The target is a Nudix hydrolase domain-containing protein from Bacillales.

Target sequence: MGQIVKQKVLAYITRKNEGKTELLVFSHKDHPQAGLQVPGGGVEDDELLIDALYREIEEETGLKRDELQLQGKLHKQMYYSEDRSKYYERNFFHLALKRPVENEWDYTVESDGKDDGLRFHFEWRPIEEASKLAADMDNAVDWLEQA

Starting minibinder sequence: QFFFGSGVNFTAEERRRILRENWPLLKKFLKYELKNAKLSPLERRALKKIIRAMEKGGDKDKIIDPVLAFGVQREQDPVAILAKDKGFSALLLQ

Co-folded model of the target and the binder:
């Protein structure tokens, strides 16, 4: 089943702010109609899920592995992409910030792929308000309430 | 099978504490997995690196992060295994 299906990782990065848990989300600065998303991307053929997770986070947010505390894996979803006309195995992970970061920031993606140079705007949303993310990326948000 | 972050009542700090306080058992479990689990070449390499760090007496707090990440990769919660002393003891006797 999963051997032929492309795997993706998605990062639910959280912080505590005034006693509330907030989720890191972003929008595309040049394409705000694409909607709010969480960091993530494809797993390369010779790459563990967990290594892909940290690689995508650093490429898309600038946050490094030692700034994050892995909490666990929340959910695995078989997601159909209408644009690509195929299924992806999505793996949702929870990570908590170890250190304070800005309440919002802009970041230009640094990768070897076609996403290089995309401009993202990051902000935090209370998990109670983190519904309606693009492409069903809020699929696993309910699992955060149990963390 | 179970997902690492669901169905478990421990906080992240409790998980780290349990692994730190049960270091010899954790090492025995990981060595058992290296010998007996069906690991991909990438998983085997990652586990060997963790065990080597434990053998060298490295900083436990720095080793715990790769241990937890390996558990997430394997969808196998090392804390839940160690907390179930009866189950873990049975595993070690194999």

All structures and outcomes here are computed predictions, with no experimental measurement behind them.

## Mutant 1

Problem: Does changing the binder's Phe3 to Asp, Gly5 to Gln and Gln73 to Val improve predicted binding, or is it a liability?

Solution: It's a large liability, so the starting design remains the running best. Binder Phe3 and Gly5 only graze target Lys73, but binder Gln73 rests on target Leu48 and hydrogen-bonds to the backbone of target Leu49 and Ile50. Valine's side chain cannot make those bonds, which may help explain why no reliable pose emerges.

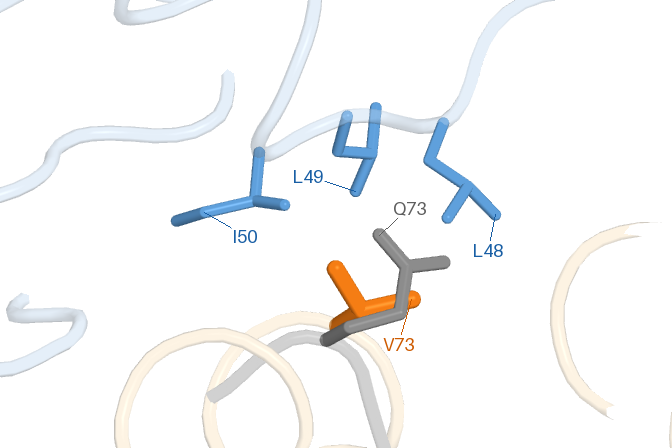
Gln73 to Val, laid onto the earlier pose, with the old side chain gray, the new one orange and target Leu48, Leu49 and Ile50 blue. Here and below, any dashes link polar atoms that lie close in one sampled model; the text follows the consensus of the predictions, so the two can differ.

## Mutant 2

Problem: Is predicted binding worse or better with binder Leu42 to Trp and Val72 to Leu?

Solution: Far worse, with no dependable placement. In the running best, Leu42 lies against target Asp46, Glu47 and Leu48, while Val72 nestles among target Ile50, Leu70, Gly72, Lys73 and Phe93. Both replacements stay hydrophobic, so the trouble may be their extra bulk.

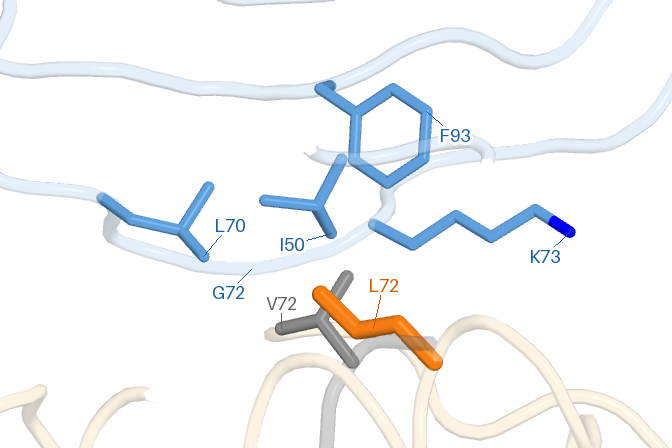
Val72 to Leu among target Ile50, Leu70, Gly72, Lys73 and Phe93.

## Mutant 3

Problem: Are binder Asp65 to Gly and Val72 to Gln likely to strengthen binding?

Solution: No, they are predicted to weaken it greatly, and the pose becomes uncertain. Glycine gives up a salt bridge to target Lys98 and may loosen the binder's fourth helix. Glutamine would bring a polar amide into Val72's largely hydrophobic niche.

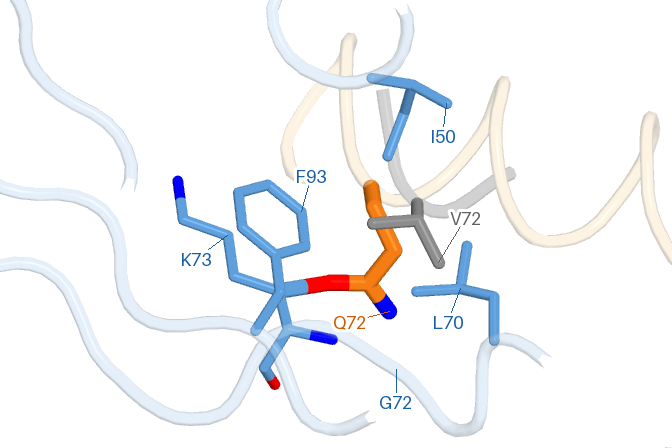
Val72 to Gln beside target Ile50, Leu70 and Phe93.

## Mutant 4

Problem: How would binding shift if the binder took on Leu42 to His, Leu68 to Trp and Val72 to Tyr?

Solution: It is predicted to weaken sharply, with no convincing complex. Binder Leu68 only brushes target Gln69 and Leu70, but the other two positions are already well seated. Three new rings may be more than this surface can accommodate.

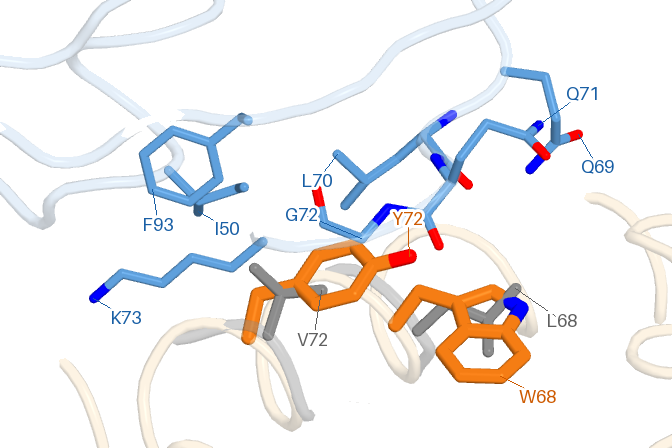
Val72 to Tyr and Leu68 to Trp, laid onto the earlier pose near target Ile50, Gln69, Leu70 and Phe93.

## Mutant 5

Problem: Do binder Leu42 to Lys, Asp65 to His and Gln73 to Met improve predicted binding, or are they a liability?

Solution: They're a severe liability, and the binder cannot be placed reliably. Lysine might seem suited to target Asp46 and Glu47. Yet histidine lacks the negative charge that pairs with target Lys98, and methionine lacks the amide that bonds to the target backbone, so any benefit could be swamped.

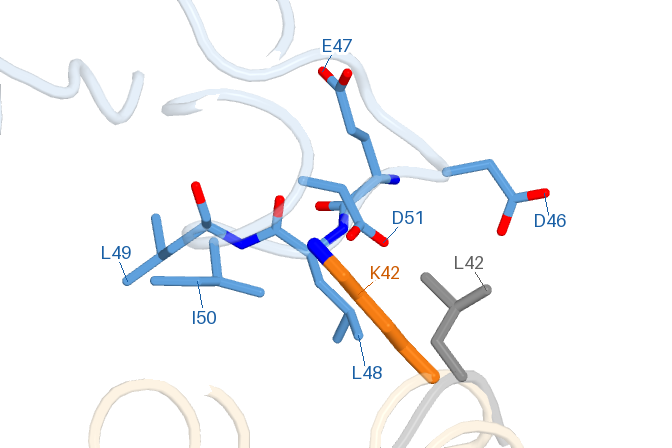
Leu42 to Lys, laid onto the earlier pose near target Asp46, Glu47 and Leu48.

## Mutant 6

Problem: Is modelled binding worse or better with binder Ala46 to Ile and Ala69 to Leu?

Solution: Much worse, without a trustworthy pose. Binder Ala46 skims target Leu48, and binder Ala69 sits against target Ile50. Larger hydrophobic side chains look like reasonable partners for both, so the old contacts do not explain the result.

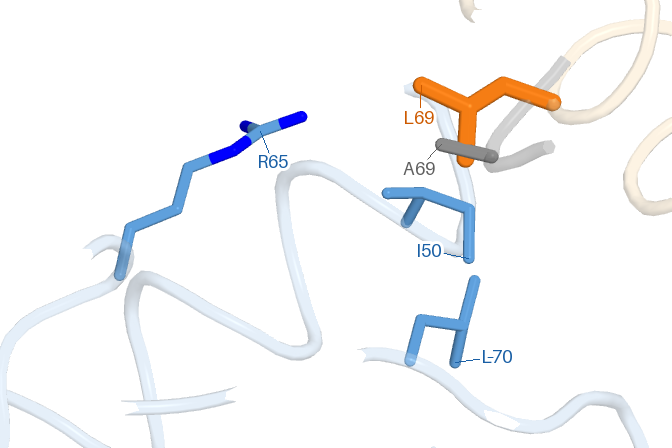
Ala69 to Leu beside target Ile50, Arg65 and Leu70.

## Mutant 7

Problem: Are binder Ala46 to Met, Val72 to Glu and Gln73 to Phe likely to strengthen binding?

Solution: No, predicted binding falls steeply and the pose is unresolved. Glutamate would bury a charge near target Ile50, Leu70 and Phe93, while phenylalanine cannot supply glutamine's hydrogen bonds. Either could be costly, and methionine's share is unknown.

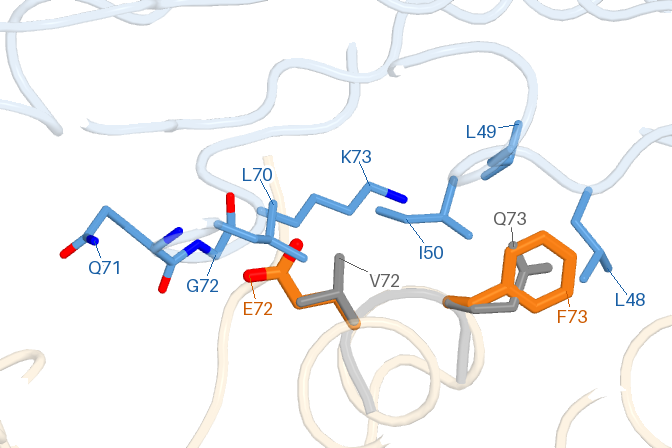
Val72 to Glu and Gln73 to Phe, laid onto the earlier pose near target Leu48, Ile50 and Leu70.

## Mutant 8

Problem: How would binding shift if the binder took on Ala12 to Gly, Pro41 to Arg and Ala69 to Glu?

Solution: It is predicted to strengthen, and all three replacements enter the running best. Binder Glu69 keeps alanine's contact with target Ile50 and reaches further across the target, touching Leu70, hydrogen-bonding to Tyr54 and forming a salt bridge with Arg65. Binder Arg41 pairs with target Asp46 where proline had no steady contact, while Gly12 loses a faint touch on target Gln71. The new charge pairs plausibly drive the gain, though neither is tested alone.

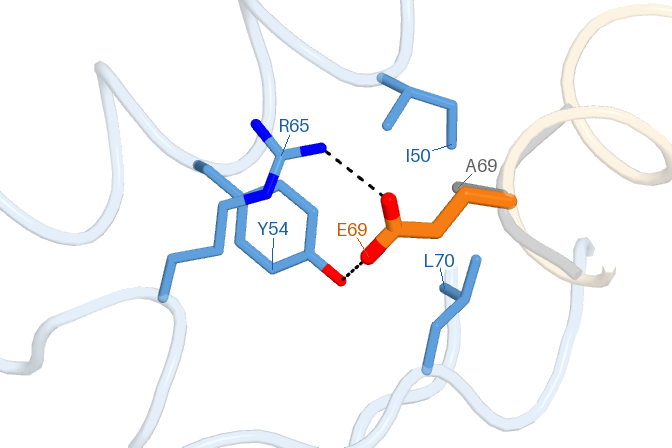
Ala69 to Glu with target Ile50, Tyr54, Arg65 and Leu70.

## Mutant 9

Problem: Do binder Phe3 to Met, Gly7 to His and Glu69 to Phe improve computed binding, or are they a liability?

Solution: They're a major liability, leaving no credible pose. In the running best, Phe3 leans on target Leu74 and Gly7 has no steady partner. The likeliest cost is at binder position 69, where phenylalanine cannot reproduce the polar bonds to target Tyr54 and Arg65.

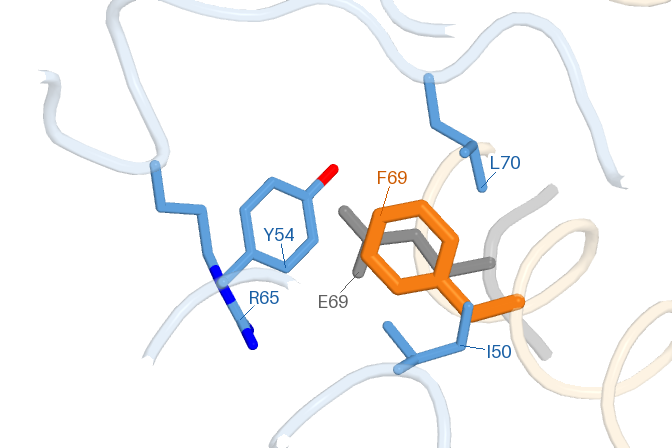
Glu69 to Phe with target Ile50, Tyr54, Arg65 and Leu70.

## Mutant 10

Problem: Is predicted binding worse or better with binder Gln1 to Arg and Glu75 to Leu?

Solution: Far worse, and the binder's placement is in doubt. Its loop residue Glu75 forms salt bridges with target Lys73 and Lys76, which leucine cannot do. Binder Gln1 lies just within reach of target Lys76, so arginine there may add repulsion.

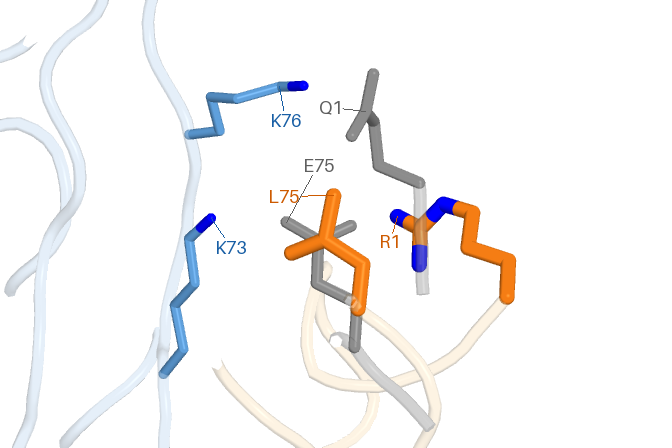
Glu75 to Leu and Gln1 to Arg with target Lys73 and Lys76.

## Mutant 11

Problem: Are binder Gln1 to Gly, Phe3 to Leu and Glu75 to Thr likely to strengthen binding?

Solution: No, they are predicted to weaken it. Binder Thr75 merely grazes target Lys73, and the lysine salt bridges disappear. Leu3 trades target Leu74 for Lys73 and His75, while Gly1 makes only glancing contacts. Elsewhere, binder Asp65 loses its bridge to target Lys98, and binder Glu69 parts from target Tyr54. Together with the previous mutant, this suggests that binder position 75 needs its negative charge.

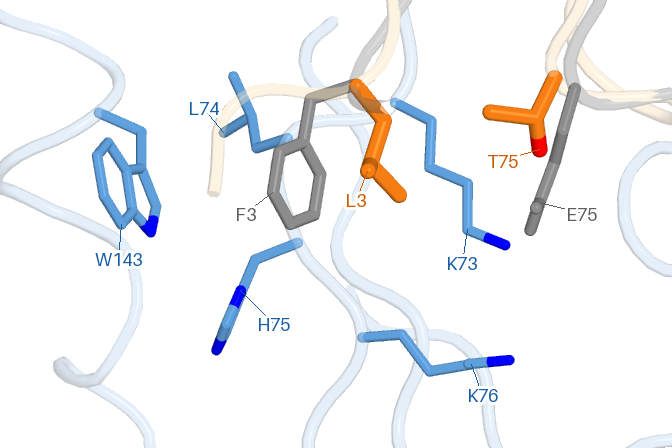
Phe3 to Leu and Glu75 to Thr with target Lys73, Leu74, His75 and Lys76.

## Mutant 12

Problem: How would binding shift if the binder took on Arg41 to Lys, Glu69 to Asn and Gln73 to Lys?

Solution: It is expected to weaken greatly, with no settled pose. Binder Lys41 keeps a positive charge, but short, neutral asparagine cannot form the salt bridge with target Arg65. Lysine is also probably a poor substitute for glutamine's amide against the target backbone.

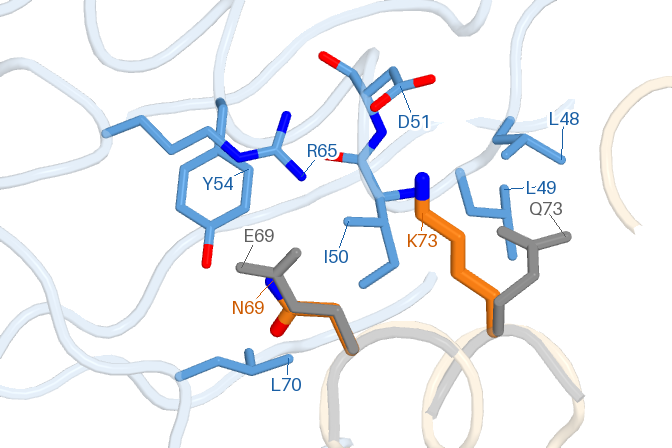
Glu69 to Asn and Gln73 to Lys, laid onto the earlier pose near target Leu49, Ile50, Tyr54 and Arg65.

## Mutant 13

Problem: Do binder Glu13 to Asp and Leu68 to Phe improve predicted binding, or are they a liability?

Solution: They improve it, and both join the running best. Where leucine made only light contact, binder Phe68 settles against target Leu70 and Gln71, perhaps because a flat ring covers this strand better. Binder Asp13 newly brushes target Gln69 and Gln71. Nearby, binder Arg16 now lies along target Gln69 and hydrogen-bonds to the backbone of target Leu70. Either replacement could contribute.

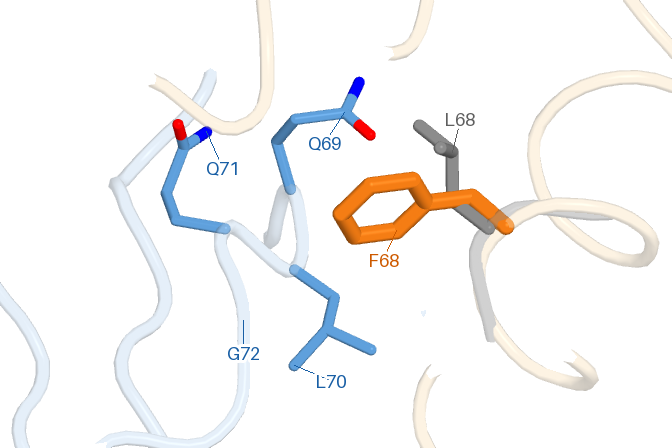
Leu68 to Phe with target Gln69, Leu70, Gln71 and Gly72.

## Mutant 14

Problem: Is modelled binding worse or better with binder Arg16 to Thr, Leu42 to Phe and Glu69 to Tyr?

Solution: Much worse, and no reliable complex forms. Threonine is probably too short for arginine's hydrogen bonds to target Gln69 and Leu70, and tyrosine removes the charge facing target Arg65. Phenylalanine may also fit the target loop around Glu47 less well than leucine.

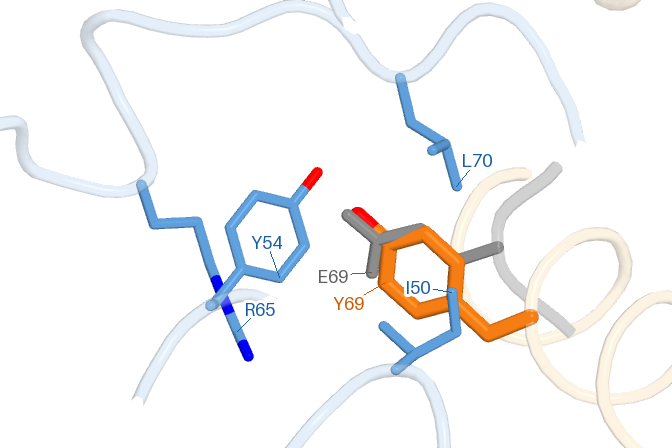
Glu69 to Tyr with target Ile50, Tyr54, Arg65 and Leu70.

## Mutant 15

Problem: Are binder Phe3 to Tyr, Phe68 to Ser and Gln73 to Phe likely to strengthen binding?

Solution: No, a large loss is predicted, with an uncertain pose. Binder Phe3, now against target Lys73, gains only a hydroxyl. The other replacements look costlier, removing both the ring that covers target Leu70 and Gln71 and the amide that bonds to target Leu49 and Ile50.

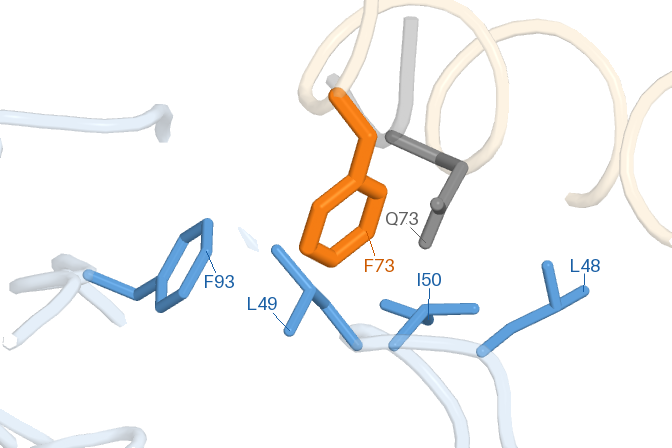
Gln73 to Phe with target Leu48, Leu49, Ile50 and Phe93.

## Mutant 16

Problem: How would binding shift if the binder took on Phe3 to Tyr, Phe68 to Arg and Glu69 to Leu?

Solution: It is predicted to drop sharply, without a clear placement. Arginine puts a charge where a ring met target Leu70, and leucine cannot bond to target Tyr54 or Arg65. As in mutant 6, hydrophobic bulk at binder position 69 seems unhelpful, although it never comes alone.

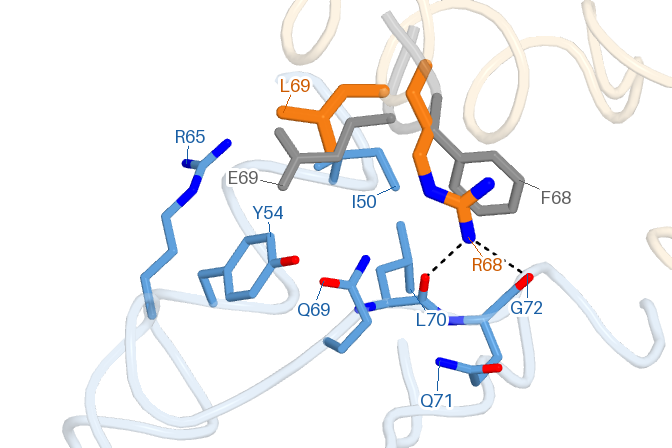
Glu69 to Leu and Phe68 to Arg near target Tyr54, Arg65, Leu70 and Gln71.

## Mutant 17

Problem: Do binder Asp65 to Glu and Phe68 to Leu improve computed binding, or are they a liability?

Solution: They're a liability. Binder Leu68 scarcely reaches target Leu70, and position 65 makes only faint contact before and after. Elsewhere, binder Arg16 loses its hydrogen bond to target Gln69, while binder Glu69 and Val72 lose packing against target Tyr54 and Ile50, respectively. This supports a role for Phe68 without isolating it.

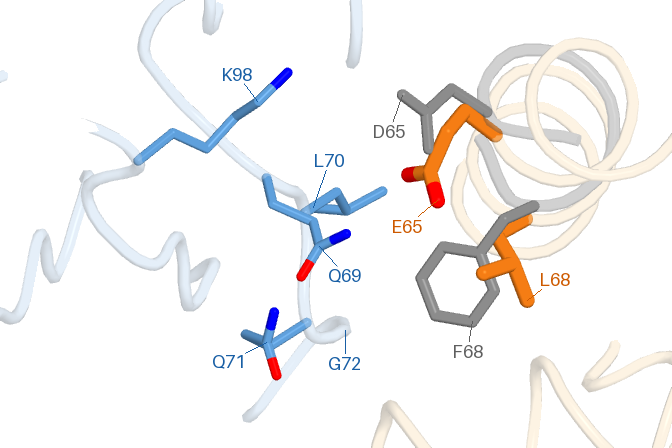
Phe68 to Leu and Asp65 to Glu with target Gln69, Leu70, Gln71 and Lys98.

## Mutant 18

Problem: Is predicted binding worse or better with binder Gln1 to Ser, Gly7 to Asp and Gly71 to Ala?

Solution: Better, and all three are carried forward. None has a steady target contact before or after, so direct contacts do not explain the gain. Binder Phe4 gains packing against target Leu74 and His75, while binder Arg16 loses its hydrogen bond to target Gln69. Alanine favors helices more than glycine does and may steady the binder's fourth helix.

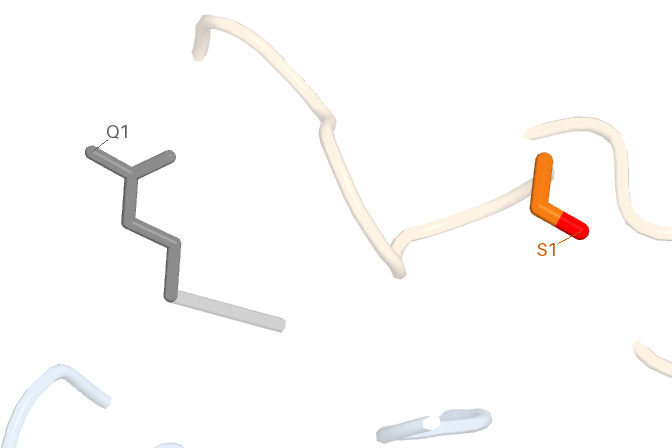
Gln1 to Ser, with the old binder laid onto the new pose and no target residue close enough to draw.

## What the predictions favor

Mutant 18 is the overall best, with a confidently modelled interface and far better predicted binding than the start. It combines its own replacements with those of mutants 8 and 13.

Final sequence: SFFFGSDVNFTGDERRRILRENWPLLKKFLKYELKNAKLSRLERRALKKIIRAMEKGGDKDKIIDPVFEFAVQREQDPVAILAKDKGFSALLLQ

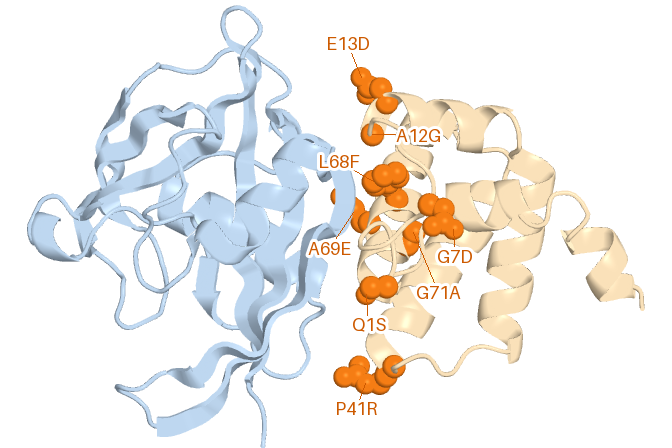
The final complex, with the target pale blue, the binder pale orange and side chains that differ from the start as orange spheres.

The predictions favor an interface centered on the binder's fourth helix. There, aromatic Phe68 covers target Leu70 and Gln71, and acidic Glu69 meets target Tyr54 and Arg65. Small, hydrophobic Val72 fits among target Ile50, Leu70 and Phe93, and the amide of Gln73 bonds to the backbone of target Leu49 and Ile50.

Around this core, the models favor complementary charges, with binder Arg41 facing target Asp46 and binder Glu75 facing target Lys73 and Lys76. The binder's aliphatic Leu42 rests on the target loop from Asp46 to Leu48, its long Arg16 reaches the backbone of target Leu70, and its aromatic Phe4 lies along target Lys73 to His75. Main-chain atoms take part too, with hydrogen bonds from binder Phe4 and Gly12 to target Lys73 and Gln71, respectively.

Because replacements always come in groups, each preference is an inference. Within that limit, the predictions argue against larger or polar side chains at binder position 72, against rings or lysine at 42, and against giving up the ring at 68, the amide at 73 or the negative charges at 69 and 75.